Designing a minibinder for a DinB family protein

The target is a DinB family protein from Peribacillus.

Target sequence: MDSIFKQLQFVRGNTINSVKGLDQNTVGYQPEGFNNHIHWNYGHILTSTEMLLFKLAGKEYKYENQFPFFSGGTKPSGWEGTVATVEELTVALQEQEQRIIDTFKDSLDQSLANPIQLGGRLPLESVRDALTFCIYHEGLHQGTISSLKKVAVVQTV

Starting minibinder: SESDISLTEENARALRQLFDAIADDPELAEVETREEFLAFVSDVSRRNGATPRQIDLLHRQLEDRFSERPEDVSWKEFYEYFLIF

Here is the predicted structure of the unmutated complex.
Amino acid sequence: MDSIFKQLQFVRGNTINSVKGLDQNTVGYQPEGFNNHIHWNYGHILTSTEMLLFKLAGKEYKYENQFPFFSGGTKPSGWEGTVATVEELTVALQEQEQRIIDTFKDSLDQSLANPIQLGGRLPLESVRDALTFCIYHEGLHQGTISSLKKVAVVQTV
Amino acid sequence: SESDISLTEENARALRQLFDAIADDPELAEVETREEFLAFVSDVSRRNGATPRQIDLLHRQLEDRFSERPEDVSWKEFYEYFLIF
């Protein structure tokens, strides 16, 4: 198995561990100066990875309609009704990890059906390019989760 | 404030569908200015059944992020970035 999938497993494991044991007050806390909170970032990892990998690869993609609160351009302020729980998102993140491996293990170097030039500078042309970026992007949101956890401890006491 | 609206499940789905309609419209690649971008977003949104209030919300969400667009990045590329980050 290509080492990129080991990196995915490592990063996704860290994502899931980052929210382990947090209560709803913590995951839903939006500090001053932040546009979102832990719960949003956690769901955004799921939905953005689905778009950046499966949609760009021209594959069937999931979660867009099921989890509409976490797309780029959304904010948690004003959320009403039942938003997917951290537990539901964890199940989906585990499913997505396995489905990425099962779908792409023999096709990492295939061209994307829908290539992009991200930010006008970074070509995403192969499945490998997209998956490499998804791992980076997940790490970026893990960093945001880590910062939010630190602020939440200080602010909620 | 008075400009804030609730983000219900139905509104979130509608907003996602609208984001996709904007991304998929080939005229986005021809947008050159901020004013053309906002007008384009309004036009596609209206054609997809968005209310004036929904269009105002989308404009504000986009405008809040305009400082994140480098000057050498097209409005199409900015919009794709907006959907990701």

All structures and binding effects here are computed rather than measured, and they may be mistaken.

1. E9T and D20E, both in the binder's first helix, are predicted to leave binding about the same. One swap removes a negative charge and the other lengthens an acidic side chain. Neither the starting design nor this variant settles into a reliable position on the target, so there are no contacts to compare. The starting design remains the incumbent.

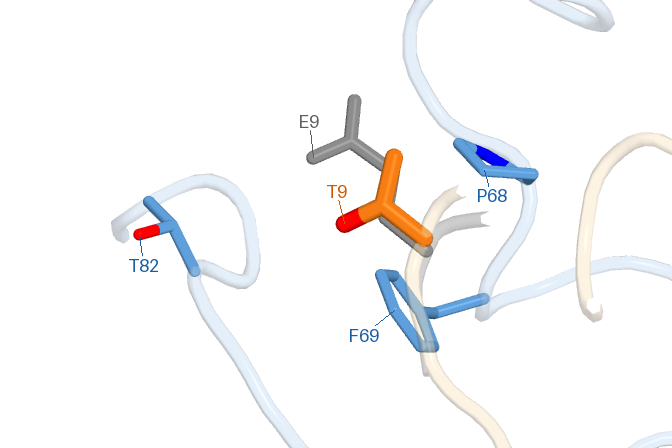
E9T near target Pro68, Phe69 and Thr82, with the old side chain in gray, the new one in orange and target residues in blue. Here and below, any dashes link polar atoms that lie close in one sampled model; the text counts only contacts that most of the models share.

2. F19I, also in the first helix, is predicted to weaken binding. It trades an aromatic ring for a smaller, branched side chain. With the binding mode uncertain both before and after, no particular contact can explain the loss. Phe19 stays.

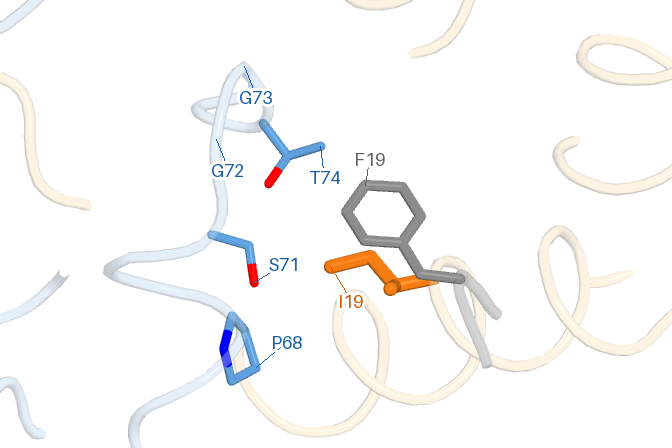
F19I beside target Pro68 and the stretch from Ser71 to Thr74.

3. Pairing R13T in the first helix with F85V at the binder's C-terminus is expected to make little difference to affinity. Both side chains shrink, and a positive charge goes. The model still cannot place the binder with confidence, so this says little about either position, and neither swap is kept.

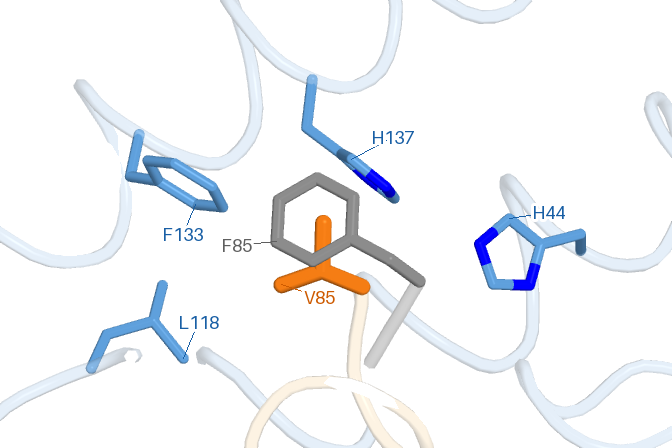
F85V with target His44, Leu118, Phe133 and His137.

4. D4P, R16V and F82E together are predicted to strengthen binding, and a defined interface appears. Val16, in the first helix, packs against target Glu64. Pro4 in the N-terminal loop and Glu82 in the fifth helix make no lasting contact with the target. A compact valine may let the helix sit closer than a long arginine does, but the credit cannot be divided among the swaps. This variant becomes the incumbent.

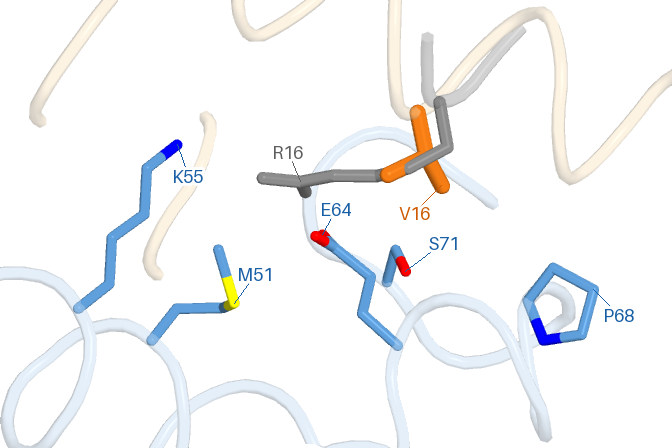
R16V among target Met51, Lys55, Glu64, Pro68 and Ser71.

5. Shortening a side chain in the fourth helix with L62V leaves predicted binding about level. Leu62 only grazes target Gly73, and valine has no persistent contact. Elsewhere, binder Val16 picks up target Pro68 while binder Thr8 loses its packing on target Glu80. Position 62 seems peripheral, and the incumbent stands.

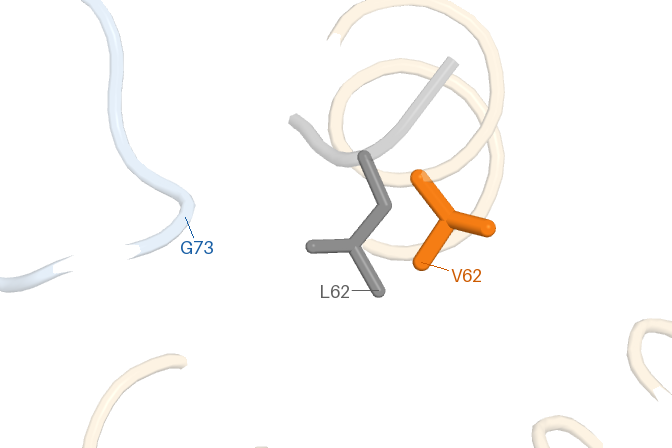
L62V next to target Gly73.

6. Q61W in the fourth helix, with E80Q and L83T in the fifth, is expected to reduce affinity. Gln61 hydrogen-bonds to the backbone of target Lys75, whereas tryptophan bonds to the backbone of Gly73 and rests against it. Binder residue 80 goes from brushing target Gln117 to packing on Ile116. Thr83 keeps only a light touch on target Gly72, where leucine also skims His44 and Gly73. These mixed changes single out no cause, and all three swaps are dropped.

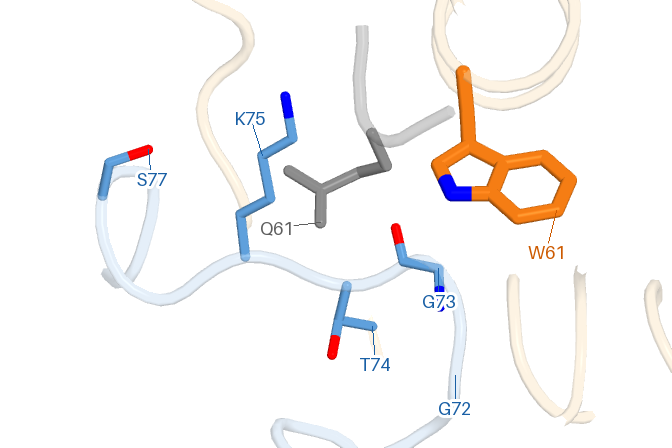
Q61W alongside target Gly72 through Lys75, and Ser77.

7. R13L and F19K, both in the first helix, are predicted to strengthen binding greatly. Arg13 hydrogen-bonds to the backbone of target Asn65 and packs on Pro68, while leucine packs against both. Phe19 lies on target Gly72 and Gly73, while lysine donates a hydrogen bond to the Gly72 backbone. Binder Pro4, Leu7 and Val16 also gain packing, though Thr8 loses some and Gln61 and Ile84 lose hydrogen bonds. A plausible reading is that leucine suits the nonpolar proline ring and lysine suits the exposed glycine backbone, but neither swap is tested alone. The pair enters the incumbent.

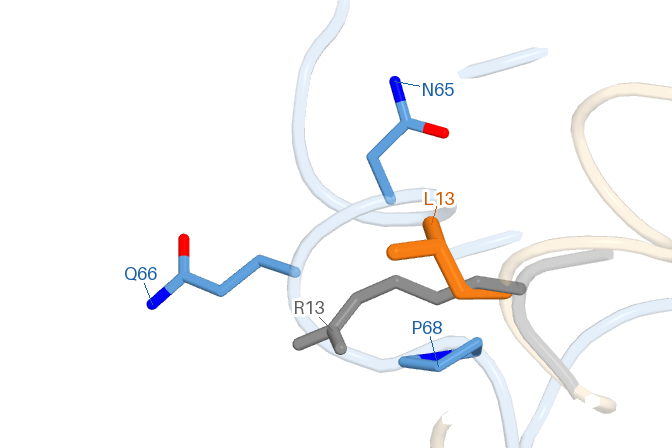
R13L against target Asn65, Gln66 and Pro68.

8. With E80Y in the fifth helix, binding is predicted to weaken. Glutamate and tyrosine both pack on target Ile116, so the ring finds no new partner. Binder Asp24 even gains a salt bridge to target Lys55. The contacts do not account for the decline, and the binder keeps Glu80.

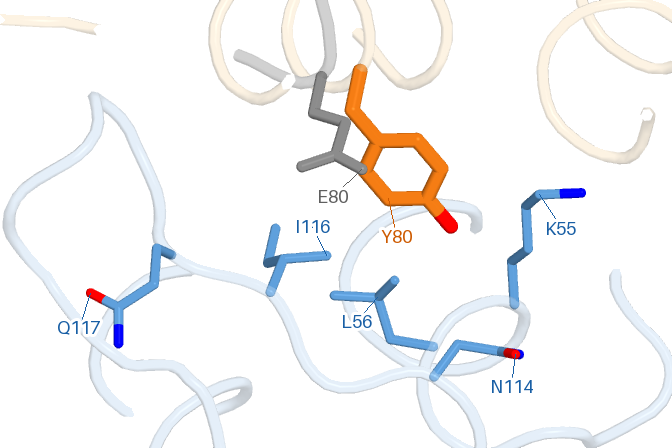
E80Y near target Lys55, Leu56, Asn114, Ile116 and Gln117.

9. T8S, in the N-terminal loop, is expected to reduce affinity. Either residue makes only glancing contact with target Phe69 and Glu80, so the interface offers no clear reason. Threonine's extra methyl group restricts the backbone and may help hold the loop in shape. Thr8 is retained.

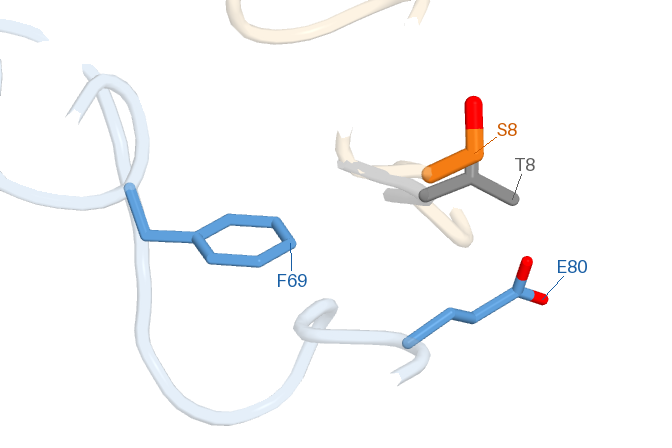
T8S beside target Phe69 and Glu80.

10. E82F, which restores the starting residue in the fifth helix, is expected to enhance affinity. Glu82 hardly reaches target Gly72, but phenylalanine packs on Gly73. Glycine has no side chain, so a flat ring can lie close against its backbone, which may explain the gain. This also suggests that F82E was carried along by its companions in variant 4. Phe82 joins the incumbent.

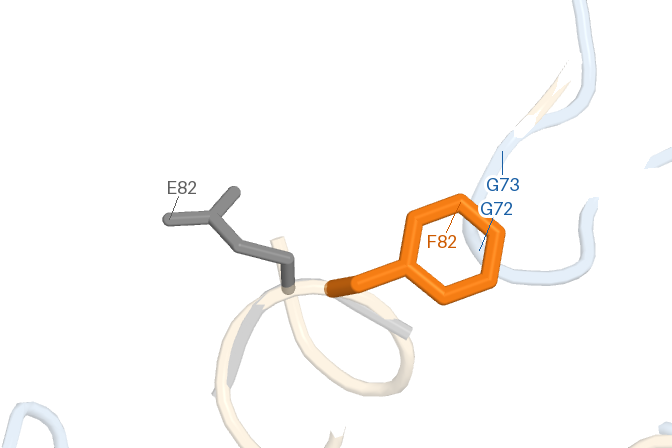
E82F next to target Gly72 and Gly73.

11. L13V in the first helix has little predicted effect on binding. Leucine packs on target Asn65 and Pro68, and the shorter valine keeps only Pro68. Covering the proline therefore looks more important than reaching the asparagine. With no clear gain, Leu13 stays.

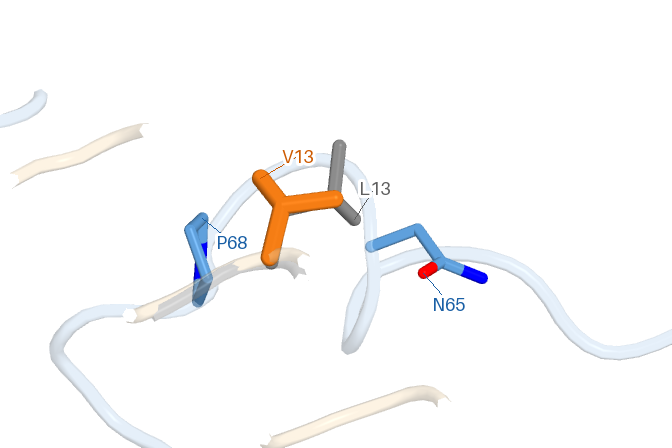
L13V with target Asn65 and Pro68.

12. L7Y in the N-terminal loop, with L13W and D20F in the first helix, is predicted to weaken binding sharply. Leu7 packs on target Phe69 and forms backbone-to-backbone hydrogen bonds with Gly78 and Glu80; tyrosine merely skims that region. Trp13 contacts target Glu64 and Asn65 but leaves Pro68. Phe20 packs on target Met51, Lys55 and Phe67, giving up aspartate's salt bridge to Lys55 and hydrogen bond to Tyr61. Binder Glu9 and Ala12 also lose target Phe69. Together the bulky rings seem to push the helix and loop out of position, and the incumbent is unchanged.

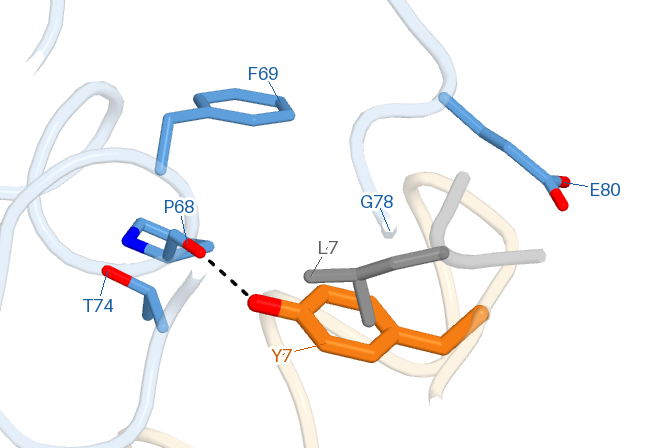
L7Y among target Pro68, Phe69, Thr74, Gly78 and Glu80.

13. I5N in the N-terminal loop, E9V in the first helix and L83A in the fifth are expected to leave affinity roughly where it is. Residue 5 brushes target Gly78 either way, and Val9 packs on Phe69 as glutamate does, suggesting that this contact needs no charge. Residue 83 trades a faint touch on target Gly72 for equally faint ones on Met51 and Glu64. The backbone hydrogen bond to target His44 passes from binder Ile84 to Phe85. None of the swaps is adopted.

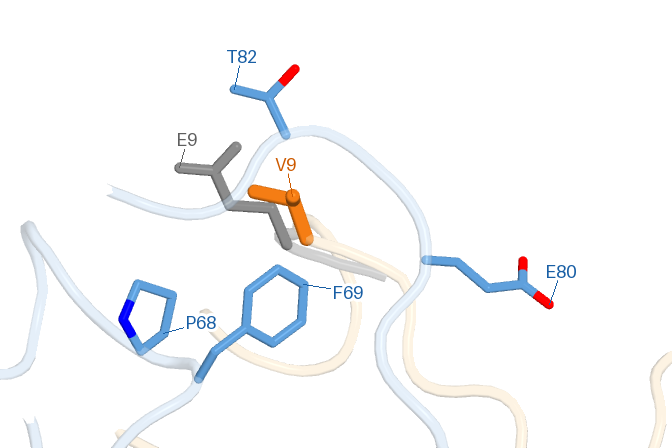
E9V near target Pro68, Phe69, Glu80 and Thr82.

14. A large drop in affinity is expected from S6N in the N-terminal loop combined with F82Y and I84M in the fifth helix. Asn6 keeps serine's hydrogen bond to target Glu80 and adds packing, and Tyr82 lies on Gly73 as phenylalanine does. Met84 packs on target Met51 as well as Leu52, but lacks Ile84's backbone hydrogen bond to His44. That loss, or a poorly accommodated tyrosine hydroxyl, could contribute, though the contacts hardly explain so large a drop. The incumbent holds.

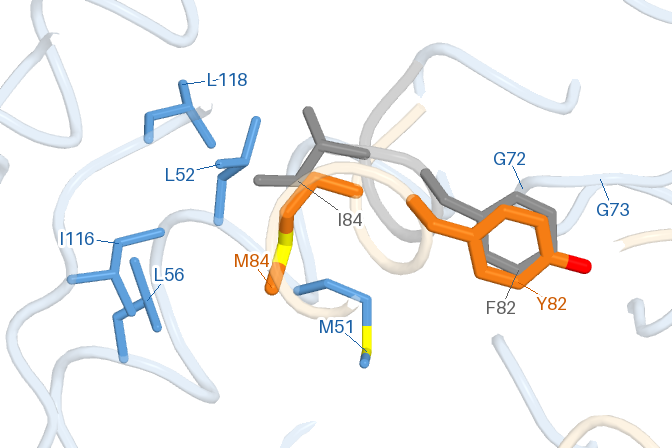
I84M and F82Y with target Met51, Leu52, Gly72, Gly73, Ile116 and Leu118.

15. V16L in the first helix is predicted to weaken binding. Leucine packs on the same target residues as valine, Glu64 and Pro68. One turn along the helix, however, binder Asp20 loses its hydrogen bond to target Tyr61, while Thr8 gains packing on target Glu80. The longer side chain may nudge the helix out of its close fit. Val16 stays.

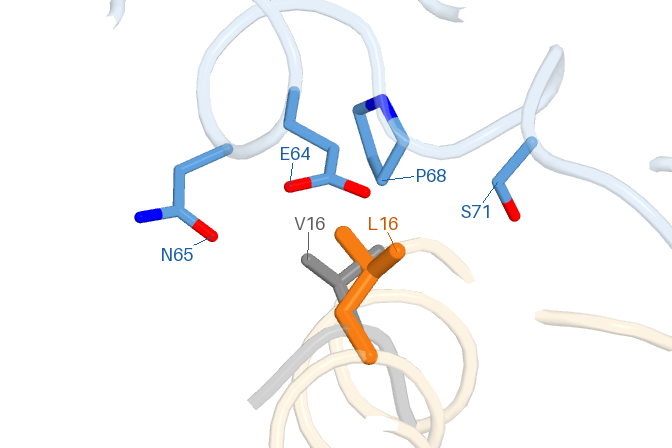
V16L against target Glu64, Asn65, Pro68 and Ser71.

16. A12W and V16L, a turn apart in the first helix, are expected to reduce affinity severely. In the incumbent, Ala12 nestles against target Pro68 and Phe69, and Val16 against Glu64 and Pro68. The variant no longer has a dependable binding mode. Since V16L alone is milder and preserves the interface, the added damage points to Trp12, probably too large for the space alanine fills. Both swaps are discarded.

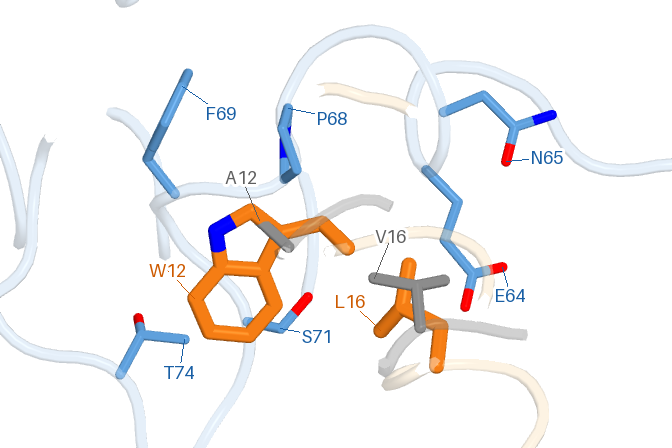
A12W and V16L near target Glu64, Asn65, Pro68, Phe69, Ser71 and Thr74.

17. I5M in the N-terminal loop and R65A in the fourth helix leave predicted binding essentially unchanged. Methionine, like isoleucine, only brushes target Gly78, and Ala65 gives up arginine's marginal contact with Gly73. Binder Ser6 and Ile84 gain packing on target Glu80 and Met51, respectively, without a clear benefit. Both swapped positions appear to lie at the fringe, and the incumbent stays.

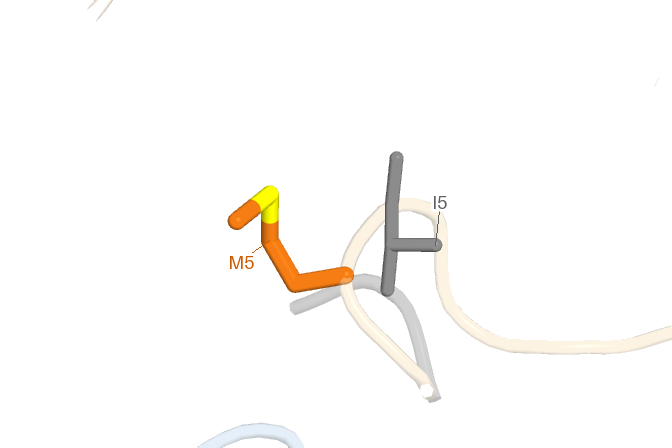
I5M, with no target residue close enough to be drawn.

The best design overall is variant 10, which differs from the start by D4P, R13L, R16V and F19K. It is predicted to bind far more strongly than the starting design, through a confidently modelled interface.

Final sequence: SESPISLTEENALALVQLKDAIADDPELAEVETREEFLAFVSDVSRRNGATPRQIDLLHRQLEDRFSERPEDVSWKEFYEYFLIF

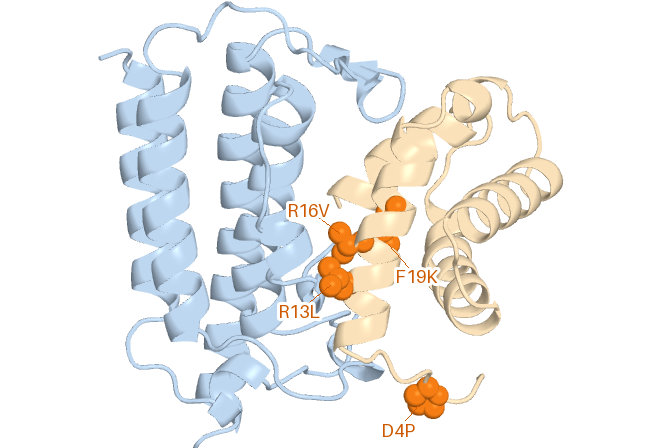
The final complex, with the target in pale blue, the binder in pale orange and the side chains that differ from the start as orange spheres.

The predictions favor a close, largely nonpolar fit around target Pro68 and Phe69. On the binder, that means a tiny alanine at 12, a compact valine at 16 and leucine or valine at 13. Leu7 completes this patch and pairs its backbone with target Gly78 and Glu80, while Ser6 hydrogen-bonds to that same glutamate. Threonine is preferred to serine at 8.

At the target's Gly72 and Gly73, the favored design offers a hydrogen-bond donor in Lys19 and a flat ring in Phe82. Acidic side chains meet the target's lysines: binder Asp20 and Asp24 pair with Lys55, and Asp64 with Lys75. Asp20 also bonds to target Tyr61, despite lying close to the like charge of Glu64. At the binder's C-terminal end, Glu80 rests on target Ile116, Ile84 packs on Leu52 and bonds through its backbone to His44, and Phe85 packs against Leu118, Phe133 and His137. Many of these contacts are never tested individually.

Binder positions 5, 9, 62 and 65 look tolerant of the swaps tried. The main thing the predictions disfavor is extra bulk where the fit is already close: leucine at 16, tryptophan at 12, and aromatic rings at 7, 13 and 20 together. Tyrosine at 80 and a combined change at 6, 82 and 84 also fare poorly, even though those variants gain contacts.